# Fitting an antibody to TFB5

A small, highly charged protein poses a chemical problem for any binder. Its charged side chains are already well served by water, so an interface must repay the cost of displacing that water through well-placed polar partners or buried nonpolar surface. Our target is such a protein: TFB5, a subunit of the general transcription and DNA repair factor IIH, from Dothideomycetes. The binder is an antibody Fv.

Target sequence: MVKAIKGVLVKCDASIKSMLVQIDSQNNNDFIIEEMDEEHLLVKETKINELKSRLNSLMKSKLKEPESSDSE

Starting design: VH: EVQLVQSGAEVKKPGASVKVSCKASGYTFTDVDMHWVRQAPGQGLEWIGYIDPEDGETTYARKFQGRVTMTADTSTSTVYMELSSLRSEDTAVYYCARVDYDDYTYLEYWGQGTLVTVSS VL: DVQVTQSPSSLSASVGDRVTITCRSSQSDGLIKLPTISSWYLHKPGKAPQLLIYENPKRASGVPDRFSGSGSGTDFTLTISSLQPEDFATYYCQQYLLGNFTFGQGTKVEIK

Predicted starting complex, target first:
């Protein structure tokens, strides 16, 4: 029998969901299984950590950064 | 019927490694993830991690990252869990356990357990 | 990571008593929220754990209907409506998130 694809339901606000959809579309739709509603989407379980990492990178690129010697 | 048969009890010295086996039967070995859970004397159940036998991908609990290695041999339908740098706190009964075919969120079938004793 | 706190650590009860055990979980991620899925196990010395409740509140096959699961949000409950002699054991909740399993510390149910 064929092994089922493991998915995880993600809840986030609409702006974060929009960013996740953007990341997915730029990566051959490799992360998101299905968009459910305005605050929910189903993501491949094996891809959720990479998707989180790309979200963090996208969030950083949207922030103005006067660089400081403080790390972050 | 699903059966998980584990290797026998082990006695090890601190600093050694142990490798416990779990032979699966009664289902398609590569279709279902295999987990490992332990219970130290007087303690509760503690999840160690799992392996996907189809591609060998593993996920380990943070506590065990760097000390545990899980492998699968599809030709014998056997999963192995190796724990290195053993300490007395690693004395426990180690279980292999399989998730349900369609639902990977709980452990439906369990092996009989393997006692690993770490003593100086 | 999911943190799981099970309560009480132990209890004494008589045959026929109603027993309630609680399990509380928490997540530390701030940007997205992921559902946890709860299960309950019974464990007796010298035997492997036995599944009672999966995908809370679903009862596993062959489990008597005196066992029930309930819960809302981060709080999940196992109830034994009328304790039987064979129910004296240790009970564990388990949370699932992102491939990780986290067990509660256990609740030992002892004969009074």
């Amino acid at each position: 029998m064929v092994k089922a694809i493991k998915g995880v339901l993600v809840k986030c606000d609409a702006s974060i969901k929009s960013m996740l959809v953007q990341i997915d579309s730029q990566n051959n739709n490799d992360f998101i299984i299905e968009e459910m509603d305005e605050e929910h989407l189903l993501v491949k379980e094996t891809k959720i950590n990479e998707l989180k990492s790309r979200l963090n990178s996208l969030m950083k690129s949207k922030l103005k950064e006067p660089e400081s010697s403080d790390s972050e | 019927e699903v059966q998980l048969v584990q290797s026998g009890a082990e006695v090890k010295k601190p600093g050694a490694s142990v490798k416990v086996s779990c032979k699966a039967s009664g289902y398609t070995f590569t279709d279902v993830d295999m987990h490992w859970v332990r219970q130290a004397p007087g303690q509760g159940l503690e999840w160690i991690g799992y392996i996907d036998p189809e591609d060998g991908e593993t996920t380990y609990a943070r506590k065990f990252q760097g000390r545990v290695t899980m492998t699968a041999d599809t030709s014998t339908s056997t999963v192995y869990m190796e724990l290195s740098s053993l300490r007395s706190e690693d004395t426990a009964v180690y279980y292999c356990a399989r998730v349900d075919y369609d639902d990977y969120t709980y452990l439906e079938y369990w092996g009989q357990g393997t006692l690993v004793t770490v003593s100086s | 990571d999911v943190q799981v706190t099970q309560s009480p650590s132990s209890l004494s009860a008589s045959v026929g008593d109603r027993v309630t055990i609680t399990c509380r979980s928490s997540q530390s991620d701030g940007l997205i929220k992921l559902p946890t899925i709860s299960s309950w196990y019974l464990h007796k010395p010298g035997k492997a754990p036995q599944l009672l409740i999966y995908e809370n509140p679903k009862r596993a096959s062959g489990v008597p209907d005196r066992f029930s699961g309930s819960g809302s949000g981060t709080d999940f409950t196992l109830t034994i409506s009328s304790l039987q002699p064979e129910d004296f054991a240790t009970y564990y909740c388990q949370q699932y998130l992102l491939g990780n399993f986290t067990f509660g510390q256990g609740t030992k149910v002892e004969i009074k």

Every structure and every effect on binding described here is computed, not measured. Antibody residues carry the prefix H: (heavy chain) or L: (light chain), and target residues have none. Numbering is sequential along each chain and follows no antibody scheme. Each round mutates the working design, meaning the best one so far.

## Round 1: H:D33E and H:E54T

These mutations lengthen an acid in CDR-H1 and remove one from CDR-H2. The starting design has no reliable placement on the target, so neither old residue has assignable contacts. Predicted engagement is comparable to that of the start, which remains the working design. The variant is not reliably placed either.

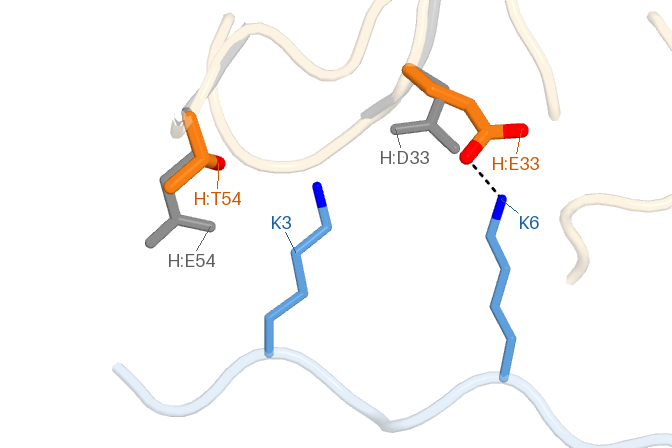
H:D33E and H:E54T near target K3 and K6, with the old binder overlaid on the new pose; old side chains are gray, new ones orange and target residues blue. Each close-up shows one of several predicted models, with close polar atoms joined by dashes; the discussion ignores those that don't recur across predictions.

## Round 2: H:D52M and H:E54D

In CDR-H2, one acid becomes a flexible, nonpolar methionine and another is shortened; neither has a known partner. The variant is predicted to bind on par with the working design and is not kept. Its position on the target remains uncertain.

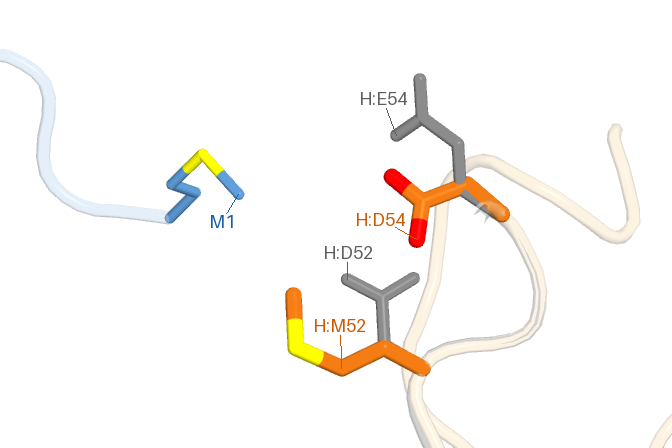
H:D52M and H:E54D with target M1, the old binder overlaid on the new pose.

## Round 3: H:Y101P and H:Y104D

Two CDR-H3 tyrosines with undefined contacts give way to proline and aspartate. The prediction classes the pair as affinity-reducing, and it is dropped. No dependable complex emerges to explain why.

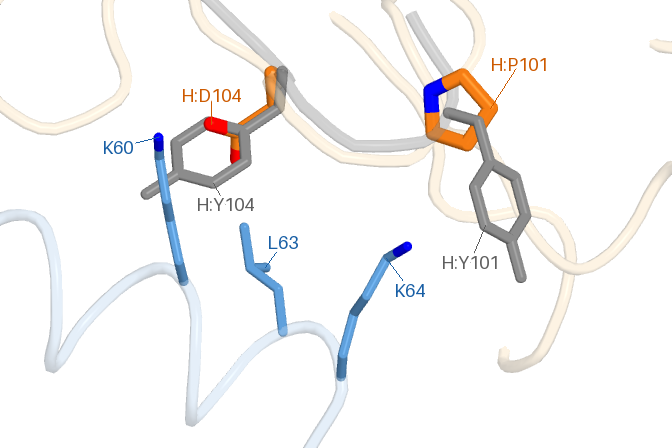
H:Y101P and H:Y104D with target K60, L63 and K64, the old binder overlaid on the new pose.

## Round 4: H:D33W and L:G99K

A bulky tryptophan enters CDR-H1 and a lysine replaces a CDR-L3 glycine, again at positions without established contacts. With these in place, predicted binding falls. The antibody still lacks a settled position, and both mutations are discarded.

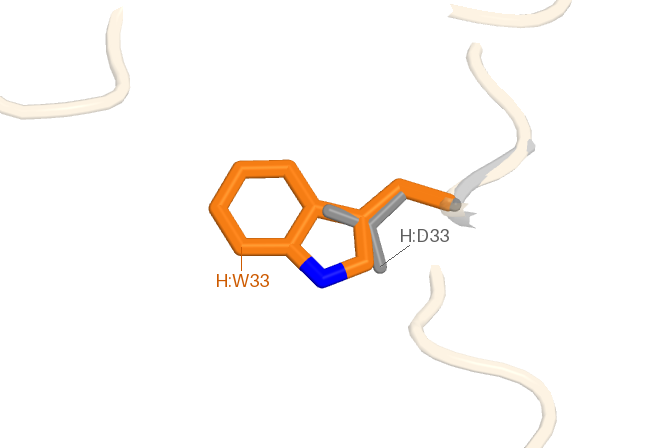
H:D33W, with the old binder overlaid on the new pose and no target residue close enough to draw.

## Round 5: H:D52Y and L:L98F

Aromatic rings replace a CDR-H2 acid and a CDR-L3 leucine, whose partners are unknown. Swapped into the working design, they impair modelled binding and are set aside. The added ring surface does not produce a trustworthy interface.

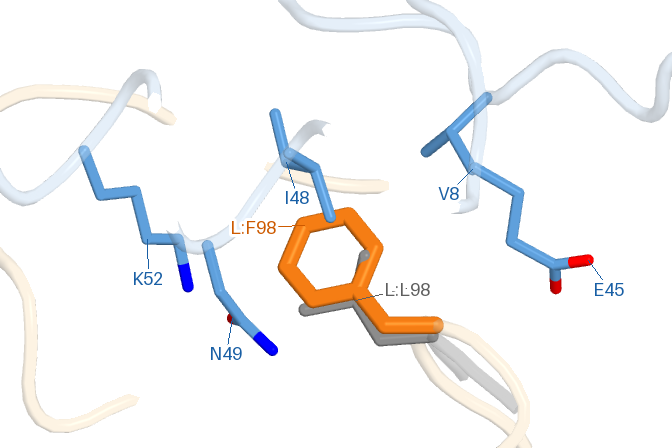
L:L98F with target V8, E45, I48, N49 and K52.

## Round 6: L:L31I and L:L98F

The same phenylalanine now accompanies a CDR-L1 mutation that moves a side-chain branch closer to the backbone. Neither leucine has defined contacts. Computed engagement is reduced, so the working design stands, and the geometry is too uncertain to suggest a cause.

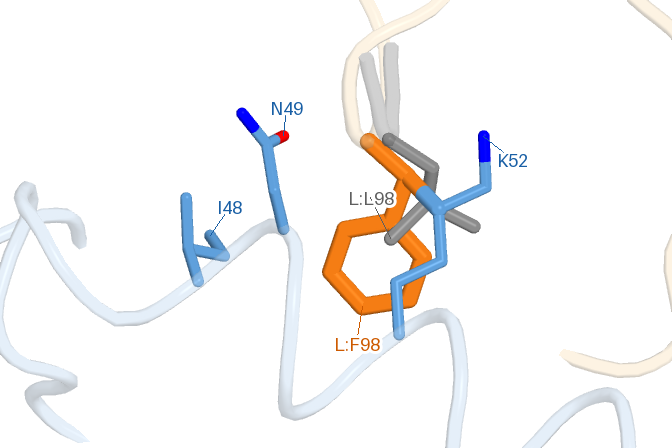
L:L98F with target I48, N49 and K52, the old binder overlaid on the new pose.

## Round 7: H:Y101V and H:Y104D

The CDR-H3 tyrosines, still without known partners, become valine and aspartate. This variant is expected to be a poorer binder and is not kept. It shares H:Y104D with round 3, but both variants also lose H:Y101 and neither docks convincingly, so the blame cannot be divided.

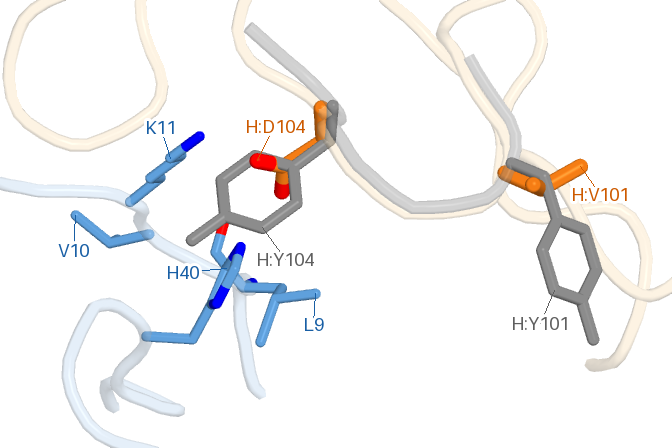
H:Y101V and H:Y104D with target L9, V10, K11 and H40, the old binder overlaid on the new pose.

## Round 8: L:Y96F and L:L98Y

CDR-L3 loses a hydroxyl at one position and gains a phenolic ring at another, with no prior contacts to compare. The pair is computed to be affinity-reducing and is left behind. There is again no credible interface to interpret.

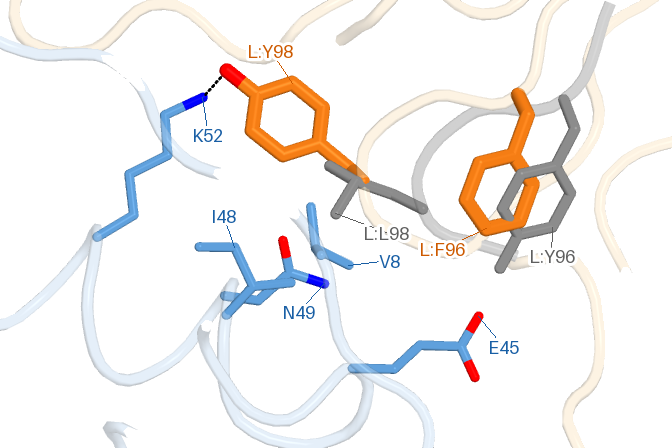
L:Y96F and L:L98Y with target V8, E45, I48, N49 and K52.

## Round 9: H:Y104Q and L:L98F

A neutral amide replaces a CDR-H3 tyrosine, and phenylalanine replaces the CDR-L3 leucine; the old contacts are unresolved. Predicted binding falls, no clear placement appears, and the working design is unchanged. Every aromatic at L:98 has fared worse, though always alongside another mutation.

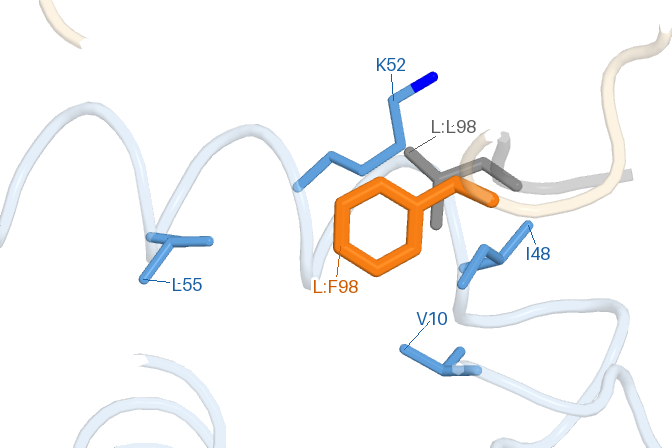
L:L98F with target V10, I48, K52 and L55, the old binder overlaid on the new pose.

## Round 10: L:L31Y and L:P35L

Both mutations fall in CDR-L1, at a leucine and a proline with no assignable contacts. Together they greatly boost predicted binding, and the variant becomes the working design.

A defined interface now appears. L:Y31 lies against I16, L55 and M59, a nonpolar patch on the target's helices. L:L35 rests on the strand residues L9 and K11, and its backbone hydrogen-bonds to that of L9.

Tyrosine's broad ring plausibly covers the patch better than leucine can. Proline has no backbone NH and restricts the chain's shape, so replacing it may free the loop to pair with the strand. This round cannot separate the two contributions.

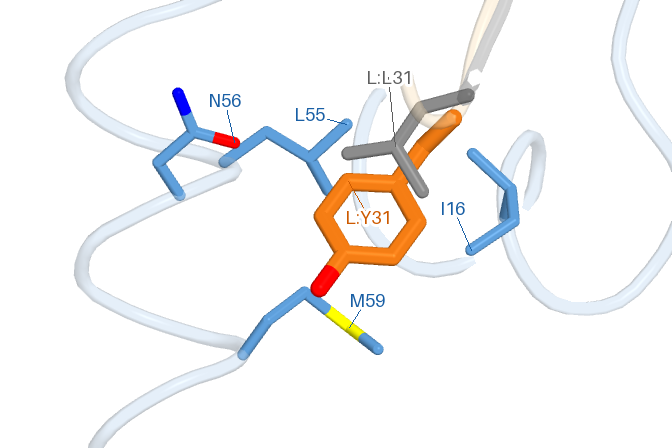
L:L31Y with target I16, L55, N56 and M59.

## Round 11: H:D103S and H:Y104D

In CDR-H3, H:D103 has no persistent target contact, while H:Y104 leans on K6 and hydrogen-bonds to the backbone of G7. With serine and aspartate there, modelled engagement is sharply reduced, and the pair is rejected.

The defined placement disappears. Losing the tyrosine's contacts may contribute, but H:D103 could also matter by shaping its own loop.

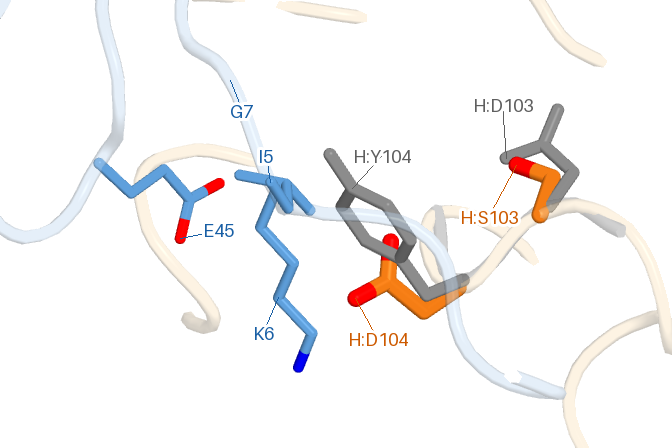
H:D103S and H:Y104D with target I5, K6, G7 and E45, the variant overlaid on the earlier design's pose.

## Round 12: L:G30P and L:K33T

In CDR-L1, L:G30 makes no lasting contact, and L:K33 shares a backbone hydrogen bond with K11. With proline and threonine in their places, the variant is predicted to be a better binder and becomes the working design.

L:T33 keeps the backbone bond, and L:P30 gains no steady partner. Elsewhere, salt bridges from H:D33 to K3 and K6 and from H:D52 to K3 are lost, suggesting that they are dispensable. The contacts do not explain the gain. Proline may stiffen the loop, while threonine suits extended backbones and removes a positive charge near K11.

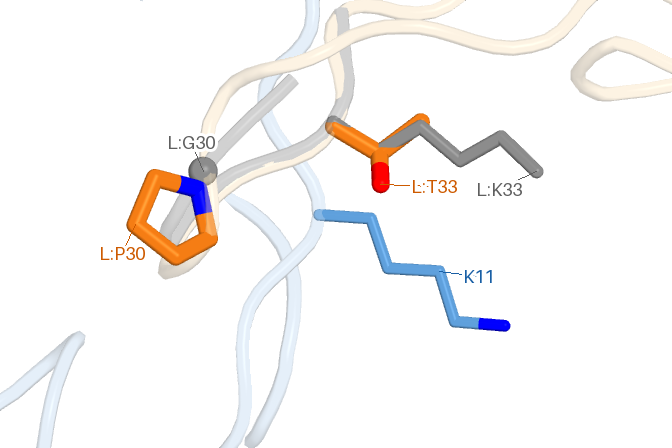
L:G30P and L:K33T with target K11.

## Round 13: L:I32E and L:T33Y

Glutamate replaces L:I32, which nestles against V10, C12 and K52, and tyrosine replaces L:T33, the backbone partner of K11. The prediction is strongly affinity-reducing, so neither is kept.

The antibody no longer has a reliable position. Although K52 offers an opposite charge, burying a carboxylate beside V10 and C12 is probably costly. The larger ring at L:33 may also disturb the loop.

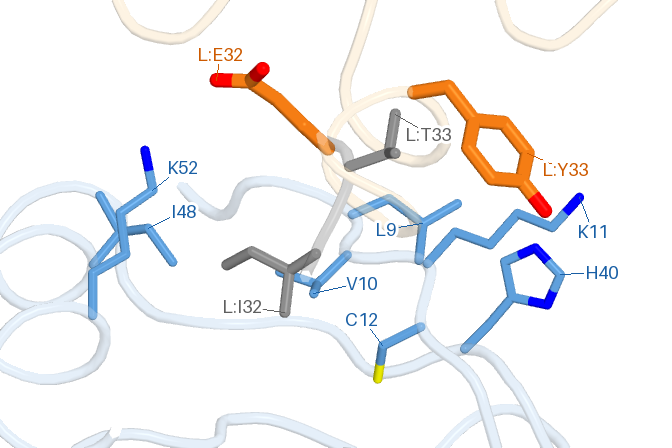
L:I32E and L:T33Y with target L9, V10, K11, C12, H40, I48 and K52, the variant overlaid on the earlier design's pose.

## Round 14: L:Y31V and L:Y96N

Two tyrosines shrink: L:Y31, which spans I16, L55 and M59, and L:Y96 in CDR-L3, which only grazes E45. With these mutations in place, computed binding falls, and the working design stays.

L:V31 still reaches I16 but loses L55 and M59, and L:N96 has no stable contact. Valine appears too short to bridge the helical patch, although the CDR-L3 change may share responsibility.

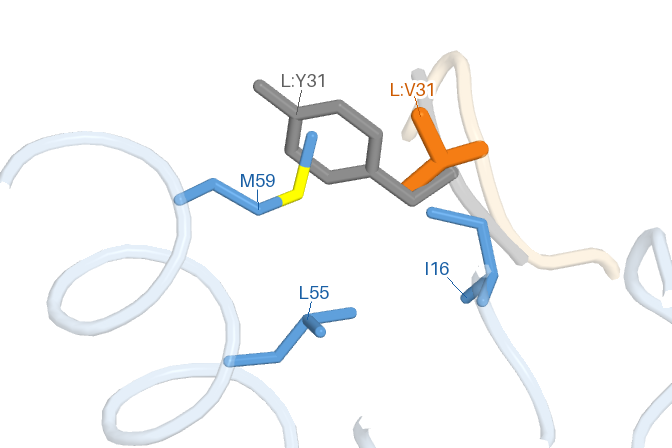
L:Y31V with target I16, L55 and M59.

## Round 15: L:D29S and L:Y31L

Serine replaces L:D29, which brushes K52, and L:Y31 on the helical patch reverts to leucine. Swapped into the working design, the pair severely impairs predicted binding and is discarded.

No dependable complex remains, even with L:L35 present. This supports a need for the ring at L:31, since isoleucine, valine and leucine all appear in poorer variants. Removing the acid near K52 could add to the loss.

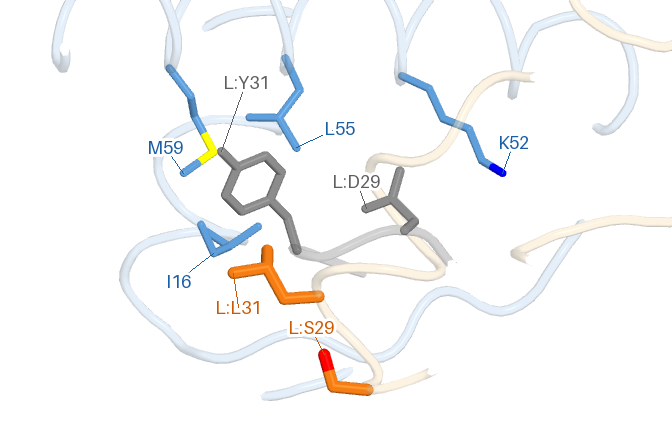
L:D29S and L:Y31L with target I16, K52, L55 and M59.

## Round 16: H:V32A and H:Y104D

Alanine trims H:V32, a CDR-H1 residue without a regular target contact, and aspartate replaces H:Y104, which rests against K6. Predicted engagement is greatly reduced, and the working design is retained.

The variant cannot be placed with confidence, so contacts offer little explanation. The ring's packing may be missed, or the valine may support the heavy-chain loops from within.

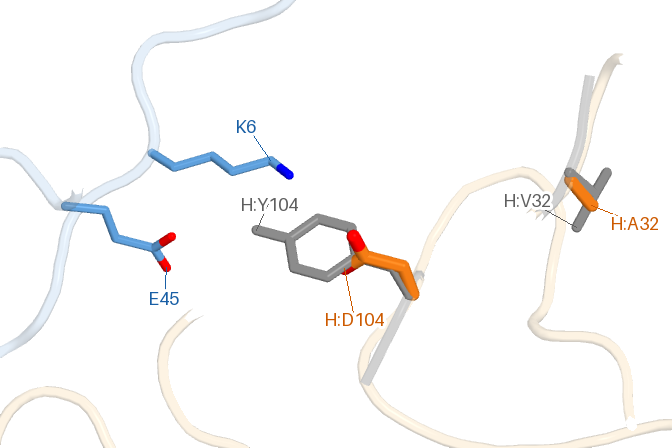
H:V32A and H:Y104D with target K6 and E45, the variant overlaid on the earlier design's pose.

## Round 17: H:Y104D and L:G99S

Aspartate again replaces the tyrosine resting on K6, while serine replaces L:G99, a CDR-L3 residue with no consistent contact. The variant is expected to be a better binder and becomes the working design.

H:D104 forms a salt bridge with K6, L:S99 hydrogen-bonds to E45, and the unchanged L:Y96 gains a hydrogen bond to K6. These charged target loop residues now have complementary polar partners.

Every earlier variant carrying H:Y104D is predicted to bind worse, so the aspartate is no general improvement. Serine may help establish a geometry in which the salt bridge can form, or the earlier companion mutations may cause those losses. No variant tests either mutation alone.

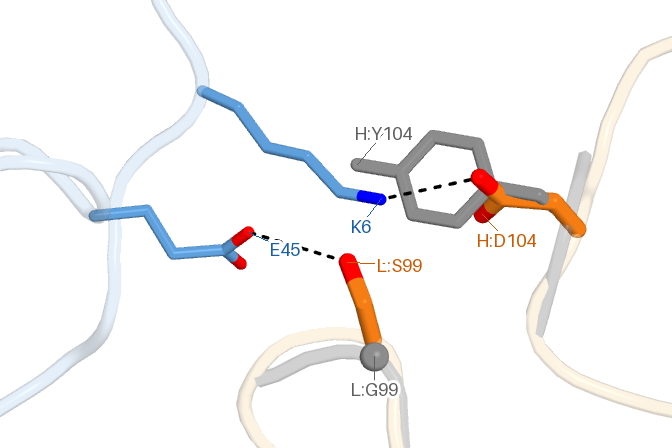
H:Y104D and L:G99S with target K6 and E45.

## Round 18: L:T33D and L:L35F

These mutations alter the strand-pairing residues of CDR-L1. L:T33 bonds to the backbone of K11, while L:L35 bonds to the backbone of L9 and packs against that residue. The pair is computed to be strongly affinity-reducing and is not adopted.

The defined interface is lost. Aspartate favors strand geometry less than threonine does, and phenylalanine may crowd the space beside L9. Either could upset the pairing, because backbone bonds still depend on side chains that fit.

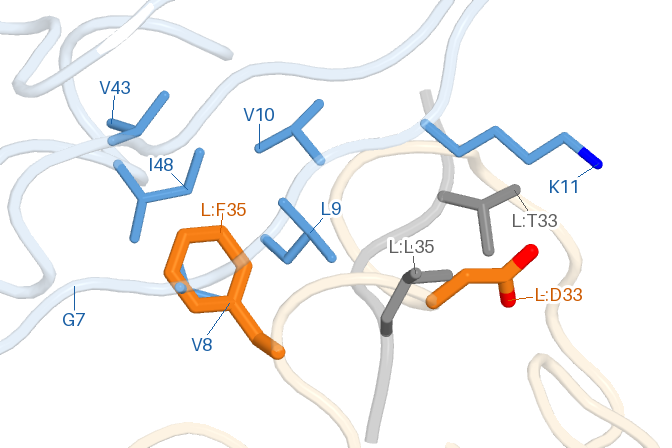
L:T33D and L:L35F with target G7, V8, L9, V10, K11, V43 and I48, the variant overlaid on the earlier design's pose.

## The resulting design

The best design overall comes from round 17 and carries L:G30P, L:L31Y, L:K33T, L:P35L, L:G99S and H:Y104D. It is predicted to bind far better than the start, through a confidently modelled interface.

Final sequence: VH: EVQLVQSGAEVKKPGASVKVSCKASGYTFTDVDMHWVRQAPGQGLEWIGYIDPEDGETTYARKFQGRVTMTADTSTSTVYMELSSLRSEDTAVYYCARVDYDDDTYLEYWGQGTLVTVSS VL: DVQVTQSPSSLSASVGDRVTITCRSSQSDPYITLLTISSWYLHKPGKAPQLLIYENPKRASGVPDRFSGSGSGTDFTLTISSLQPEDFATYYCQQYLLSNFTFGQGTKVEIK

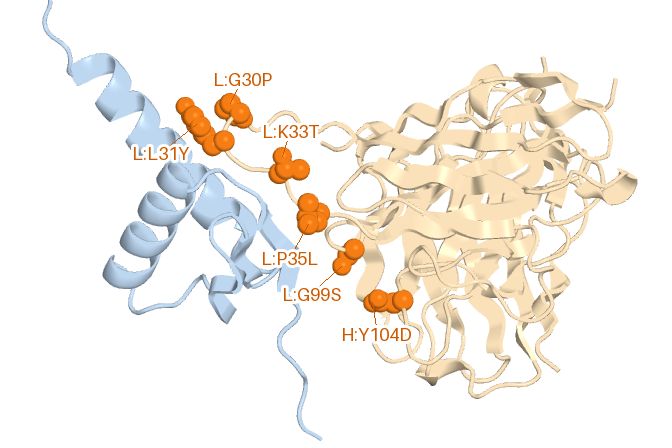
The whole final complex, with the target pale blue, the binder pale orange and side chains that differ from the start as orange spheres.

## What TFB5 wants from a binder

The predictions favor an interface carried mainly by CDR-L1, with nonpolar side chains covering the target's strand and helices. Tyrosine at L:31 spans I16, L55 and M59, and isoleucine at L:32 meets V10, C12 and K52, with L:D29 also against K52. L:L34, never mutated here, contacts V8, V10 and I48, while L:L98 from CDR-L3 covers V8, E45 and I48.

They also favor backbone pairing with K11 and L9, supported by a strand-compatible threonine at L:33 and leucine at L:35, in a loop with proline at L:30. At the target's charged loops, they favor polar partners as a set: H:D104 and L:Y96 for K6, and L:S99 for E45.

The predictions argue against aliphatic replacements at L:31, an acid at L:32 or L:33, and proline or a bulky ring at L:35. Aromatics at L:98 also look unhelpful, though they are tried only before an interface is defined. Because every round changes two residues, each preference is an inference that may depend on its neighbours.